Residue replacements in a minibinder against a MerR family regulator

The target is a DNA-binding transcriptional regulator of the MerR family from Lactobacillales, and the design is a 74-residue minibinder. All structures and effects described here are predictions from a structural model, plausible but not verified by experiment.

Target sequence: MNIKEAAEKTGLSNDTIRYYERIGLIMPVARKENHLRDFNERNIRQLDFAKTMRNAGMSVERLREYVGMVFEDDPETIPARKALLIEQAEEMQERIDKMQAAHDHLLYKVENYESHMRKAEDDLEKEK

Starting design: STAGKMKITLIRIAYYQRKIRKIRASGDRSEDARDQLREAIYLLQKHQRKYRALVAQYKRELSGEGPGAAAALQ

Predicted starting complex, target first:
Amino acid sequence: MNIKEAAEKTGLSNDTIRYYERIGLIMPVARKENHLRDFNERNIRQLDFAKTMRNAGMSVERLREYVGMVFEDDPETIPARKALLIEQAEEMQERIDKMQAAHDHLLYKVENYESHMRKAEDDLEKEK
Amino acid sequence: STAGKMKITLIRIAYYQRKIRKIRASGDRSEDARDQLREAIYLLQKHQRKYRALVAQYKRELSGEGPGAAAALQ
């Protein structure tokens, strides 16, 4: 499929897809005889992964490291690939936990606004 | 856990140490090989710095400056 079709399938802009390939966030895409990119299902899965990981907060550098290890296609890289993914998942879990705690605290405040919110507001004024 | 983070960081360090050795042993002196070597050294050093910070944190936890040691005394 061409770059326009890949963009429609992934929800990425053409420029973002070109950027991802240029900086190594996906593997190189095959070219047709006319030099236009010819995306296959593997390319679409790589674009979807890159989009998902970037949206979830994975850095460009870390994603490049991962893609580079996959591209080497060497079983010796598997422990390092797993270690990278574990590190990312742990950082994501820490953010999920913080978000969950904040969410729970807001609901607690709403449920007890008249007694507990006034106490918290009074405490803040005393810290001045 | 701090010990768990140290373990996965050591695996990353070992990977970049091997990558650097492979590039140097290849004898490839192209600009691409030099760029790959420079990047691998940078990433090795970054993970080594992270490992040193984790070791310092782990030592603080063992010395009782962290929450775990206080809980053990209660």

The starting design lays two helices against a mostly helical, strongly acidic face of the target. On helix 1, binder I8, I11 and R12 cover a largely nonpolar patch formed by target P79, A80, A83, L84 and I86. Binder R12 also forms salt bridges with target E65 and E87, close to the positive charge of target R62. Further along, binder Y15 lies against target M69, E72, T77 and A80, and binder Y16 hydrogen-bonds to target E65. Toward the ends of the helix, binder K5 pairs with target E94, binder K19 with target E72, and binder K22 with target D74 and E76.

Helix 2 makes mostly polar contacts. Binder Y42, L43, K46 and H47 gather around target E61 and E65, binder E39 pairs with target R64, and binder K50 reaches target E87 and E91. Each step makes one or more replacements in the binder, working from the running best, which at first is the starting design.

Step 1 is H47R, on helix 2, and predicted affinity stays about the same. The histidine hydrogen-bonds to target E65, whereas the longer arginine forms a salt bridge with target E87 and comes near target R62. Binder K50 is no longer close to that target arginine. One polar contact and one repulsion seem to be traded for others of similar worth, and the replacement is not kept.

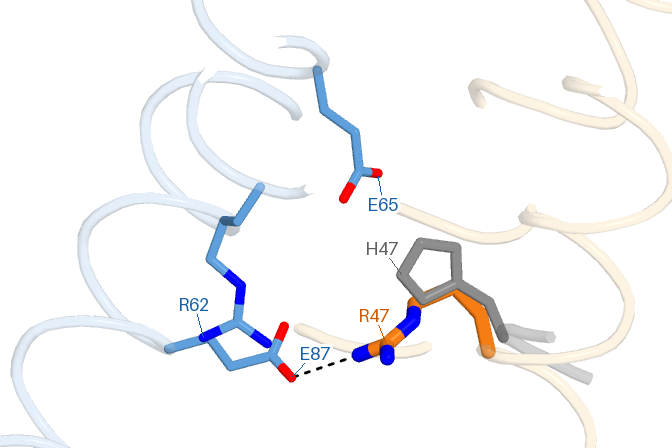
H47R beside target R62, E65 and E87, with the old side chain in gray, the new one in orange and the target residues in blue. In every panel, a dashed line is a polar contact in that particular model; the description keeps to bonds found in a majority of the models.

Step 2 makes R12I, on helix 1, and predicted affinity rises. Isoleucine gives up the salt bridges to target E65 and E87, but it also removes a positive charge from the neighbourhood of target R62. It rests against target A83, L84 and E87, and binder Y16 gains a contact with target M69. A compact hydrophobic side chain probably suits this partly nonpolar spot better than a charged group that is costly to strip of water. The design with I12 becomes the running best.

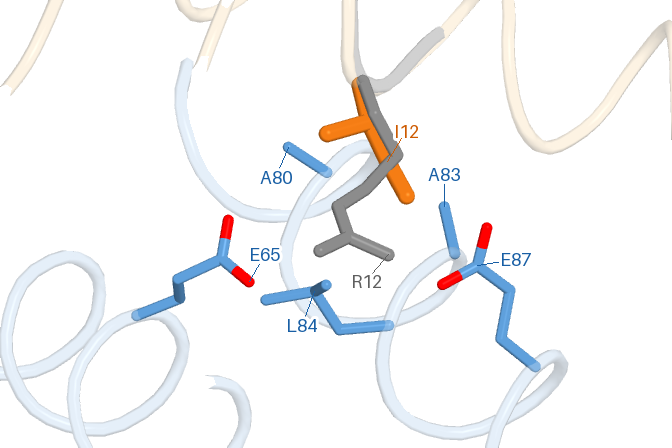
R12I among target E65, A80, A83, L84 and E87.

With I8T, step 3 comes out level in the prediction. Threonine touches target A83 and I86 just as isoleucine does. Both side chains branch close to the backbone, and the smaller, more polar one apparently covers enough of this part of the patch. The running best retains I8.

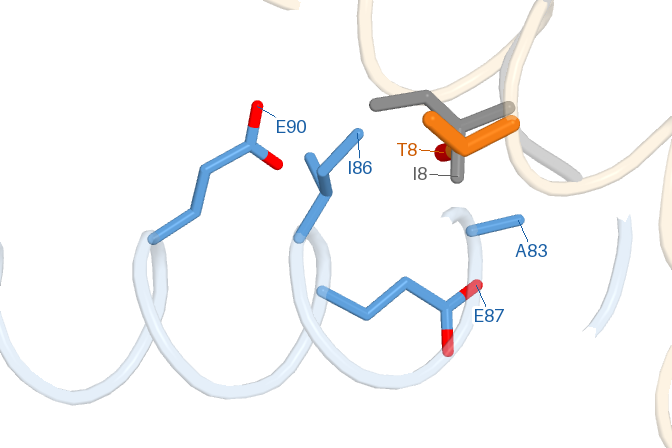
I8T with target A83, I86, E87 and E90.

Step 4, K50R, leaves predicted binding essentially unchanged. Arginine keeps the lysine's salt bridges to target E87 and E91, lies more closely along E87 and avoids target R62. Either positive side chain seems able to serve these glutamates, and the lysine stays.

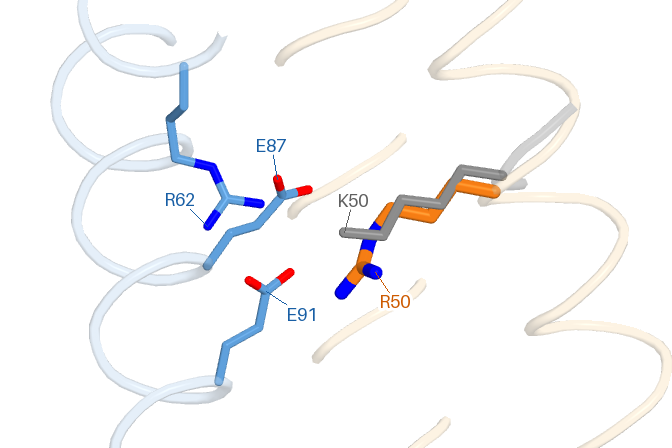
K50R near target R62, E87 and E91.

Step 5 reverses a charge with E39R, and predicted affinity holds about steady. A salt bridge to target R64 gives way to two positive charges near each other. That would ordinarily be unfavorable, so the pairing probably contributes little, perhaps because water screens it. The replacement is not carried forward.

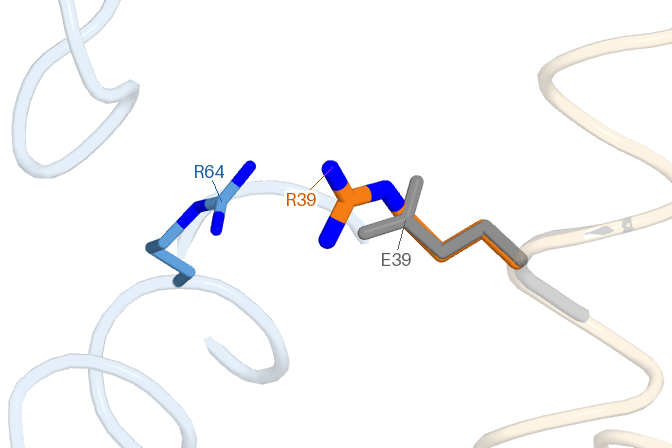
E39R opposite target R64.

In step 6, Y15Q comes out neither ahead nor behind in the prediction. Glutamine still lies against target M69, T77 and A80, but loses the tyrosine's packing and hydrogen bond with target E72. Binder L43 also slips off target E61. Neither the aromatic ring nor its bond to the glutamate appears essential here. The running best keeps Y15.

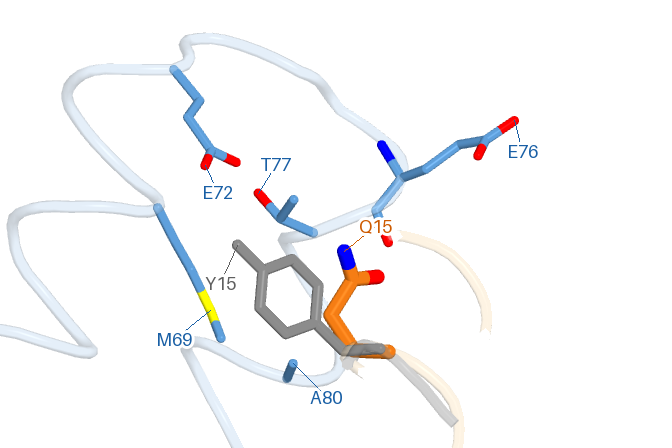
Y15Q surrounded by target M69, E72, E76, T77 and A80.

Step 7 is Y16K, and predicted binding is far weaker. The tyrosine hydrogen-bonds to target E65 and touches target M69, while the lysine lies along E65, forms a salt bridge with it and leaves the methionine. Other contacts go too: binder Y15 no longer packs against target E72, binder K22 loses target D74, and binder L43 loses target E61. A complementary charge seems a poor substitute for the rigid ring and its hydroxyl, which may help seat both helices. Y16 stays.

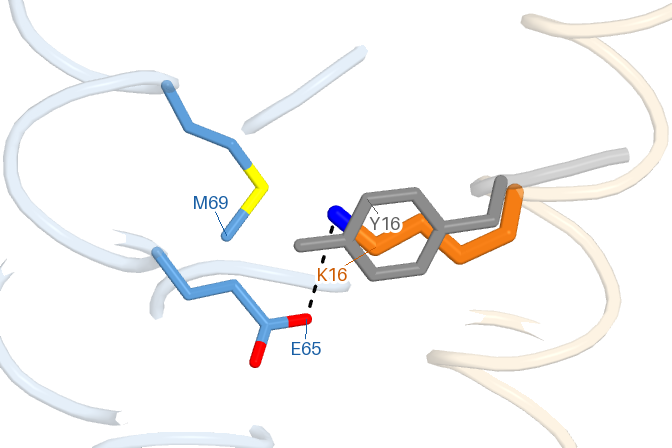
Y16K next to target E65 and M69.

Step 8 introduces K46Y, and predicted affinity falls. In the running best, this lysine rests on target E61 and forms salt bridges with target E61 and E65. Tyrosine turns instead to target R62, touching it and making a hydrogen bond, while binder Y42 and L43 both lose their hold on target E61. The new contact probably cannot repay what is lost around that glutamate, and the replacement is dropped.

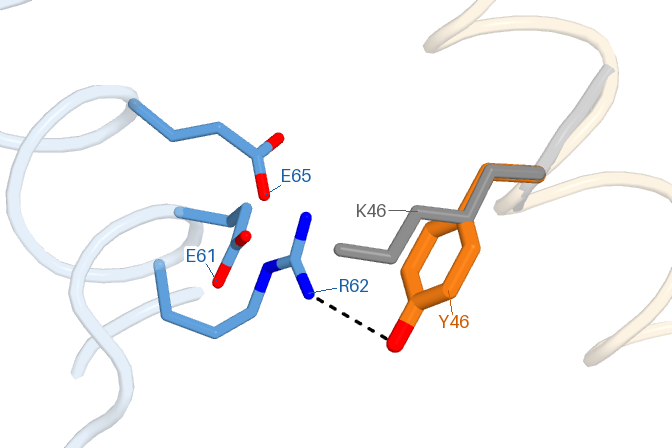
K46Y with target E61, R62 and E65.

Step 9 combines K5I, Y15L and E39Q, and comes out far behind in the prediction. The original residues supply salt bridges to target E94 and R64 and the tyrosine's contacts around target E72. The model cannot place the altered binder reliably, so there are no new contacts to interpret. Binder positions 15 and 39 each tolerate a different replacement on their own, which casts some suspicion on K5I, but the leucine or the combined losses could equally be responsible. None of the three is kept.

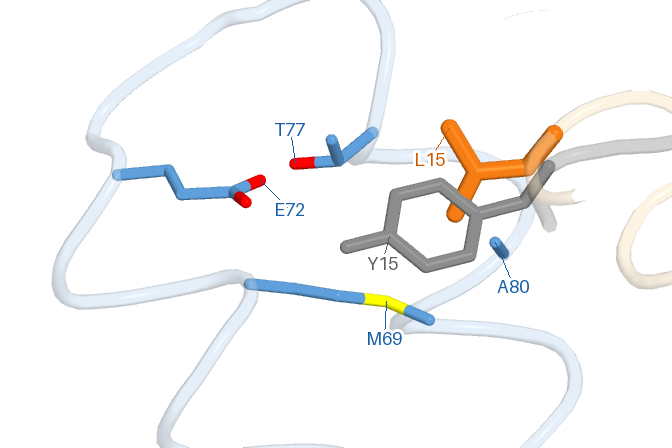
Y15L, one of this step's replacements, with target M69, E72, T77 and A80.

Step 10 changes helix 2 with L43Y, K46R and K50E, and predicted affinity falls sharply. Binder Y43 touches target E65 but lacks the leucine's contact with target E61, and binder R46 keeps the salt bridge to E61 but not the one to E65. Binder E50 loses the bridges to target E87 and E91 and sets a negative charge beside E87. On helix 1, binder R18 gains a pairing with target E76, while binder Y15 and K22 lose contacts with target E72 and D74. The charge reversal is the likeliest cause on chemical grounds, though it is not tested alone. The running best is unchanged.

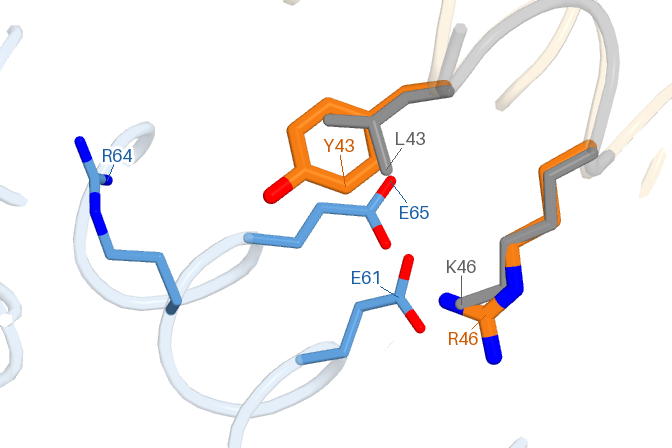
K46R and L43Y facing target E61, R64 and E65.

Step 11 is Y16F, for which predicted binding is weaker. The phenylalanine ring sits against target E65 and M69, but it has no hydroxyl to donate a hydrogen bond to the glutamate. Since that group is the only chemical difference, the comparison suggests that the bond matters and that ring packing alone does not replace it. The tyrosine is retained.

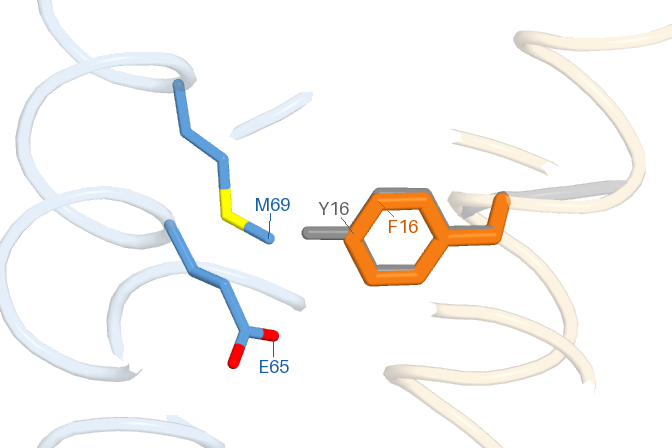
Y16F beside target E65 and M69.

In step 12, I12L, L43P and K50Q together make predicted binding much weaker. Binder L12 stays on target A83 and L84, exchanging a contact with target E87 for one with A80. Binder P43 only grazes target E65, and binder Q50, without the lysine's salt bridges, hardly reaches target E87. Binder Y15, K22 and Y42 also lose contacts. Proline within a helix lacks a backbone hydrogen bond and may distort helix 2, but its effect cannot be separated from the lost charge or the change at position 12. All three are discarded.

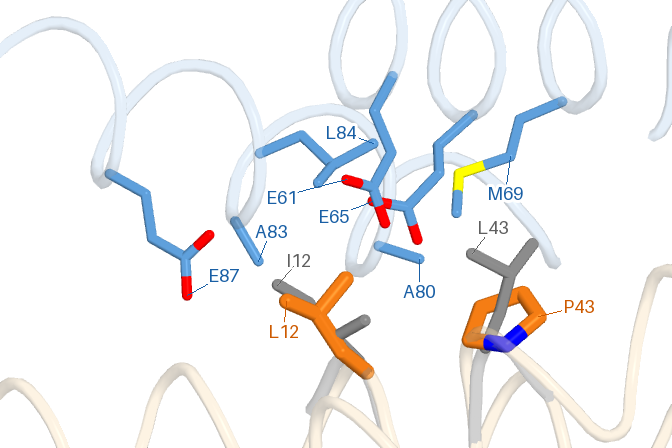
I12L and L43P with target E61, E65, M69, A80, A83, L84 and E87.

Step 13 combines I8T, R29L and H47R, and comes out ahead in the prediction. Binder T8 keeps the contacts with target A83 and I86. Binder position 29 lies in a loop and has no lasting contact with the target as either residue. Binder R47 replaces the histidine's hydrogen bond with salt bridges to both target E65 and E87. It sits near target R62, while binder K50 no longer does.

These are the glutamates that binder R12 holds in the starting design, so arginine at 47 may be more useful now than in step 1, where R12 is still present. That remains an inference: I8T and H47R each make little difference singly, and R29L, never tested alone, could act in a way the contacts do not show. All three replacements enter the running best.

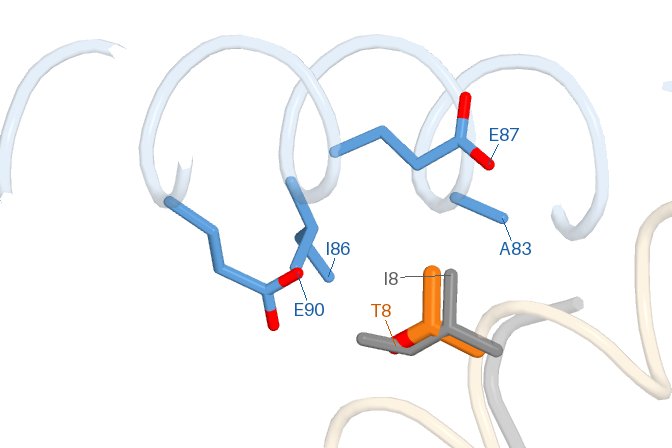
I8T, one of this step's replacements, near target A83, I86, E87 and E90.

Step 14 makes R47Y, and predicted affinity falls. Tyrosine lies against target E65 and hydrogen-bonds to it, but the arginine's salt bridges to target E65 and E87 are gone. Binder T9 picks up a hydrogen bond to target E87 and binder K46 a salt bridge to target E65, while binder K50 is again close to target R62. In this background, a positive side chain spanning the glutamates seems worth more than those substitutes. R47 stays.

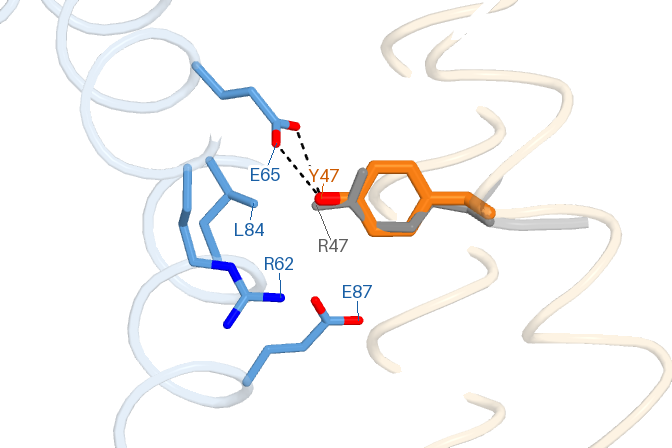
R47Y among target R62, E65, L84 and E87.

Step 15, with G4R, T8L and K22A on helix 1, comes out behind in the prediction. Binder R4 adds a salt bridge to target E90 where glycine has no regular partner, and binder L8 touches target A83 and I86 as threonine does. Binder A22 cannot keep the lysine's bridge to target D74. In addition, binder K5 comes off target E90 and binder K50 sits near target R62. The pairing gained at one end of the helix may not offset these changes, but no single replacement can be blamed. The set is dropped.

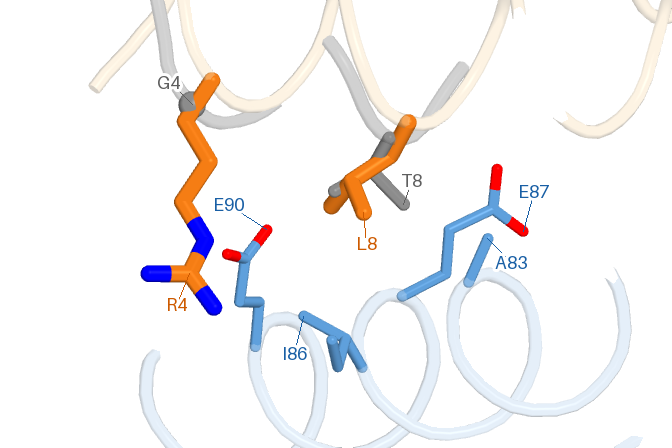
T8L and G4R alongside target A83, I86, E87 and E90.

Step 16 applies Y16F to the current running best, and predicted binding is again weaker. The ring still rests on target E65, and the hydrogen bond is the only contact lost. The same result in two backgrounds strengthens the inference that the hydroxyl is useful, and Y16 remains.

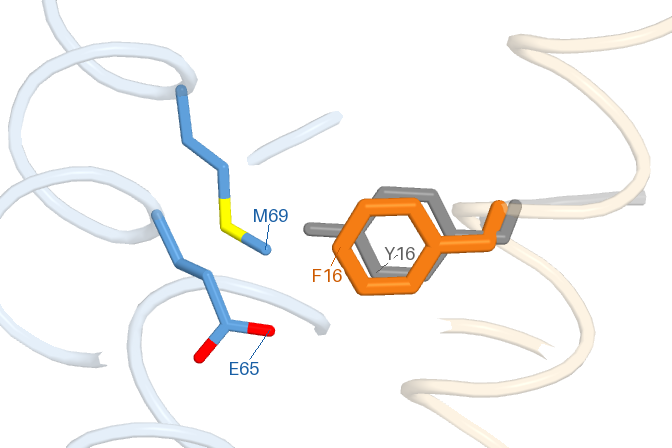
Y16F with target E65 and M69.

Step 17 brings in T8R, R38Q and A56E, and predicted affinity falls. Binder R8 keeps the packing against target A83 and I86 and adds a salt bridge to target E90. Binder positions 38 and 56, on helix 2, make no consistent contact with the target before or after. The contacts do not explain the result. Both helix 2 replacements shift the binder's charge in the negative direction, which might matter against an acidic surface, but this is untested. None is carried forward.

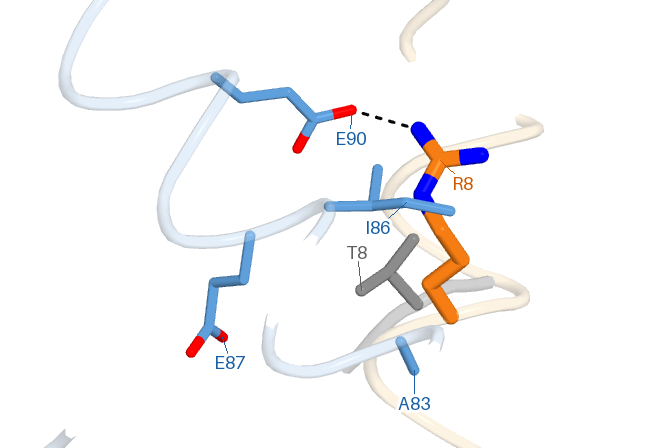
T8R next to target A83, I86, E87 and E90.

In step 18, E39D leaves predicted affinity about where it is. The shorter aspartate loses the salt bridge to target R64 and finds no other steady partner. As in step 5, this pairing appears dispensable. The running best keeps E39.

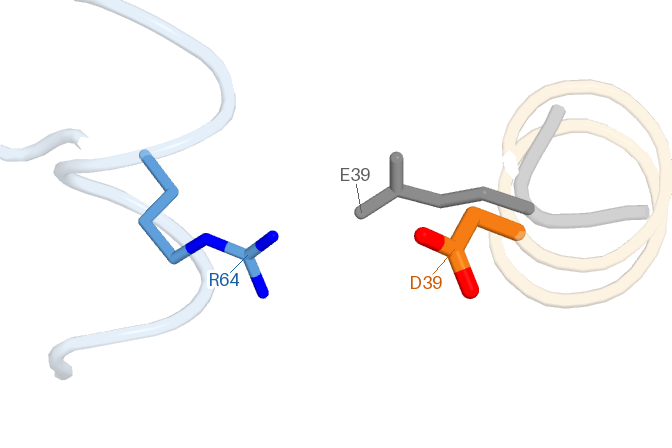
E39D across from target R64.

Step 19 is K5R, which comes out level in the prediction. Arginine reproduces the lysine's contacts, lying along target E90 and forming a salt bridge with target E94. Either long, positive side chain seems to fit, and K5 is retained.

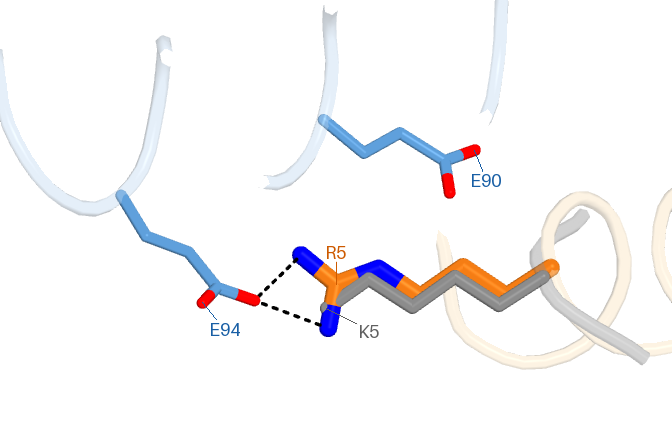
K5R beside target E90 and E94.

The best design overall is the one from step 13. It carries I8T, R12I, R29L and H47R, its interface is modelled with confidence, and its predicted binding is far stronger than that of the starting design.

Final design: STAGKMKTTLIIIAYYQRKIRKIRASGDLSEDARDQLREAIYLLQKRQRKYRALVAQYKRELSGEGPGAAAALQ

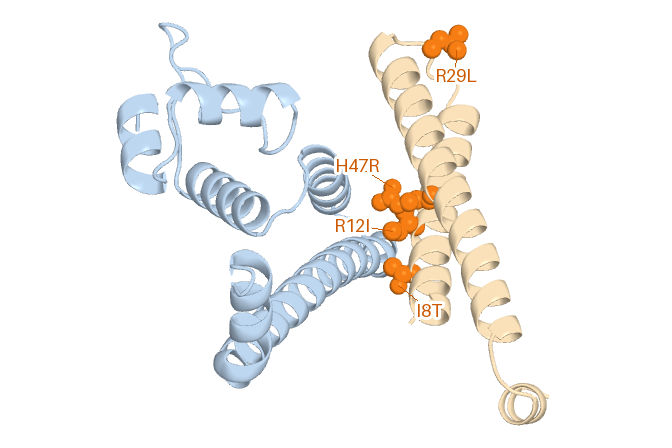
The whole final complex, with the target in pale blue, the binder in pale orange and the side chains that differ from the start as orange spheres.

Against this target, the predictions favor a nonpolar centre on helix 1 with positive side chains around it. Binder position 12 does better as isoleucine than as arginine on target A83 and L84, even at the cost of salt bridges, and this is the only gain traced to a single replacement. Binder I11, which is never varied, covers the adjoining target P79, A80 and A83, and binder position 8 accepts isoleucine or threonine. At binder position 16, the predictions prefer tyrosine, with its hydrogen bond to target E65, over phenylalanine, and strongly prefer it over lysine.

On helix 2, they favor positive residues facing the target's glutamates: lysine at 46 for target E61, lysine or arginine at 50 for target E87, and, in the final background, arginine at 47 between target E65 and E87. Binder L43, K22 and a positive residue at 5 are reasonable to keep, although the evidence against removing them comes only from combined replacements. Binder position 39 is permissive, and position 15 accepts glutamine as well as tyrosine.

The predictions disfavor tyrosine at binder positions 46 and 47 and, less certainly, a negative charge at 50 or a proline within helix 2. They also give no reason to add salt bridges for their own sake, since both variants that gain one to target E90 come out behind in the prediction.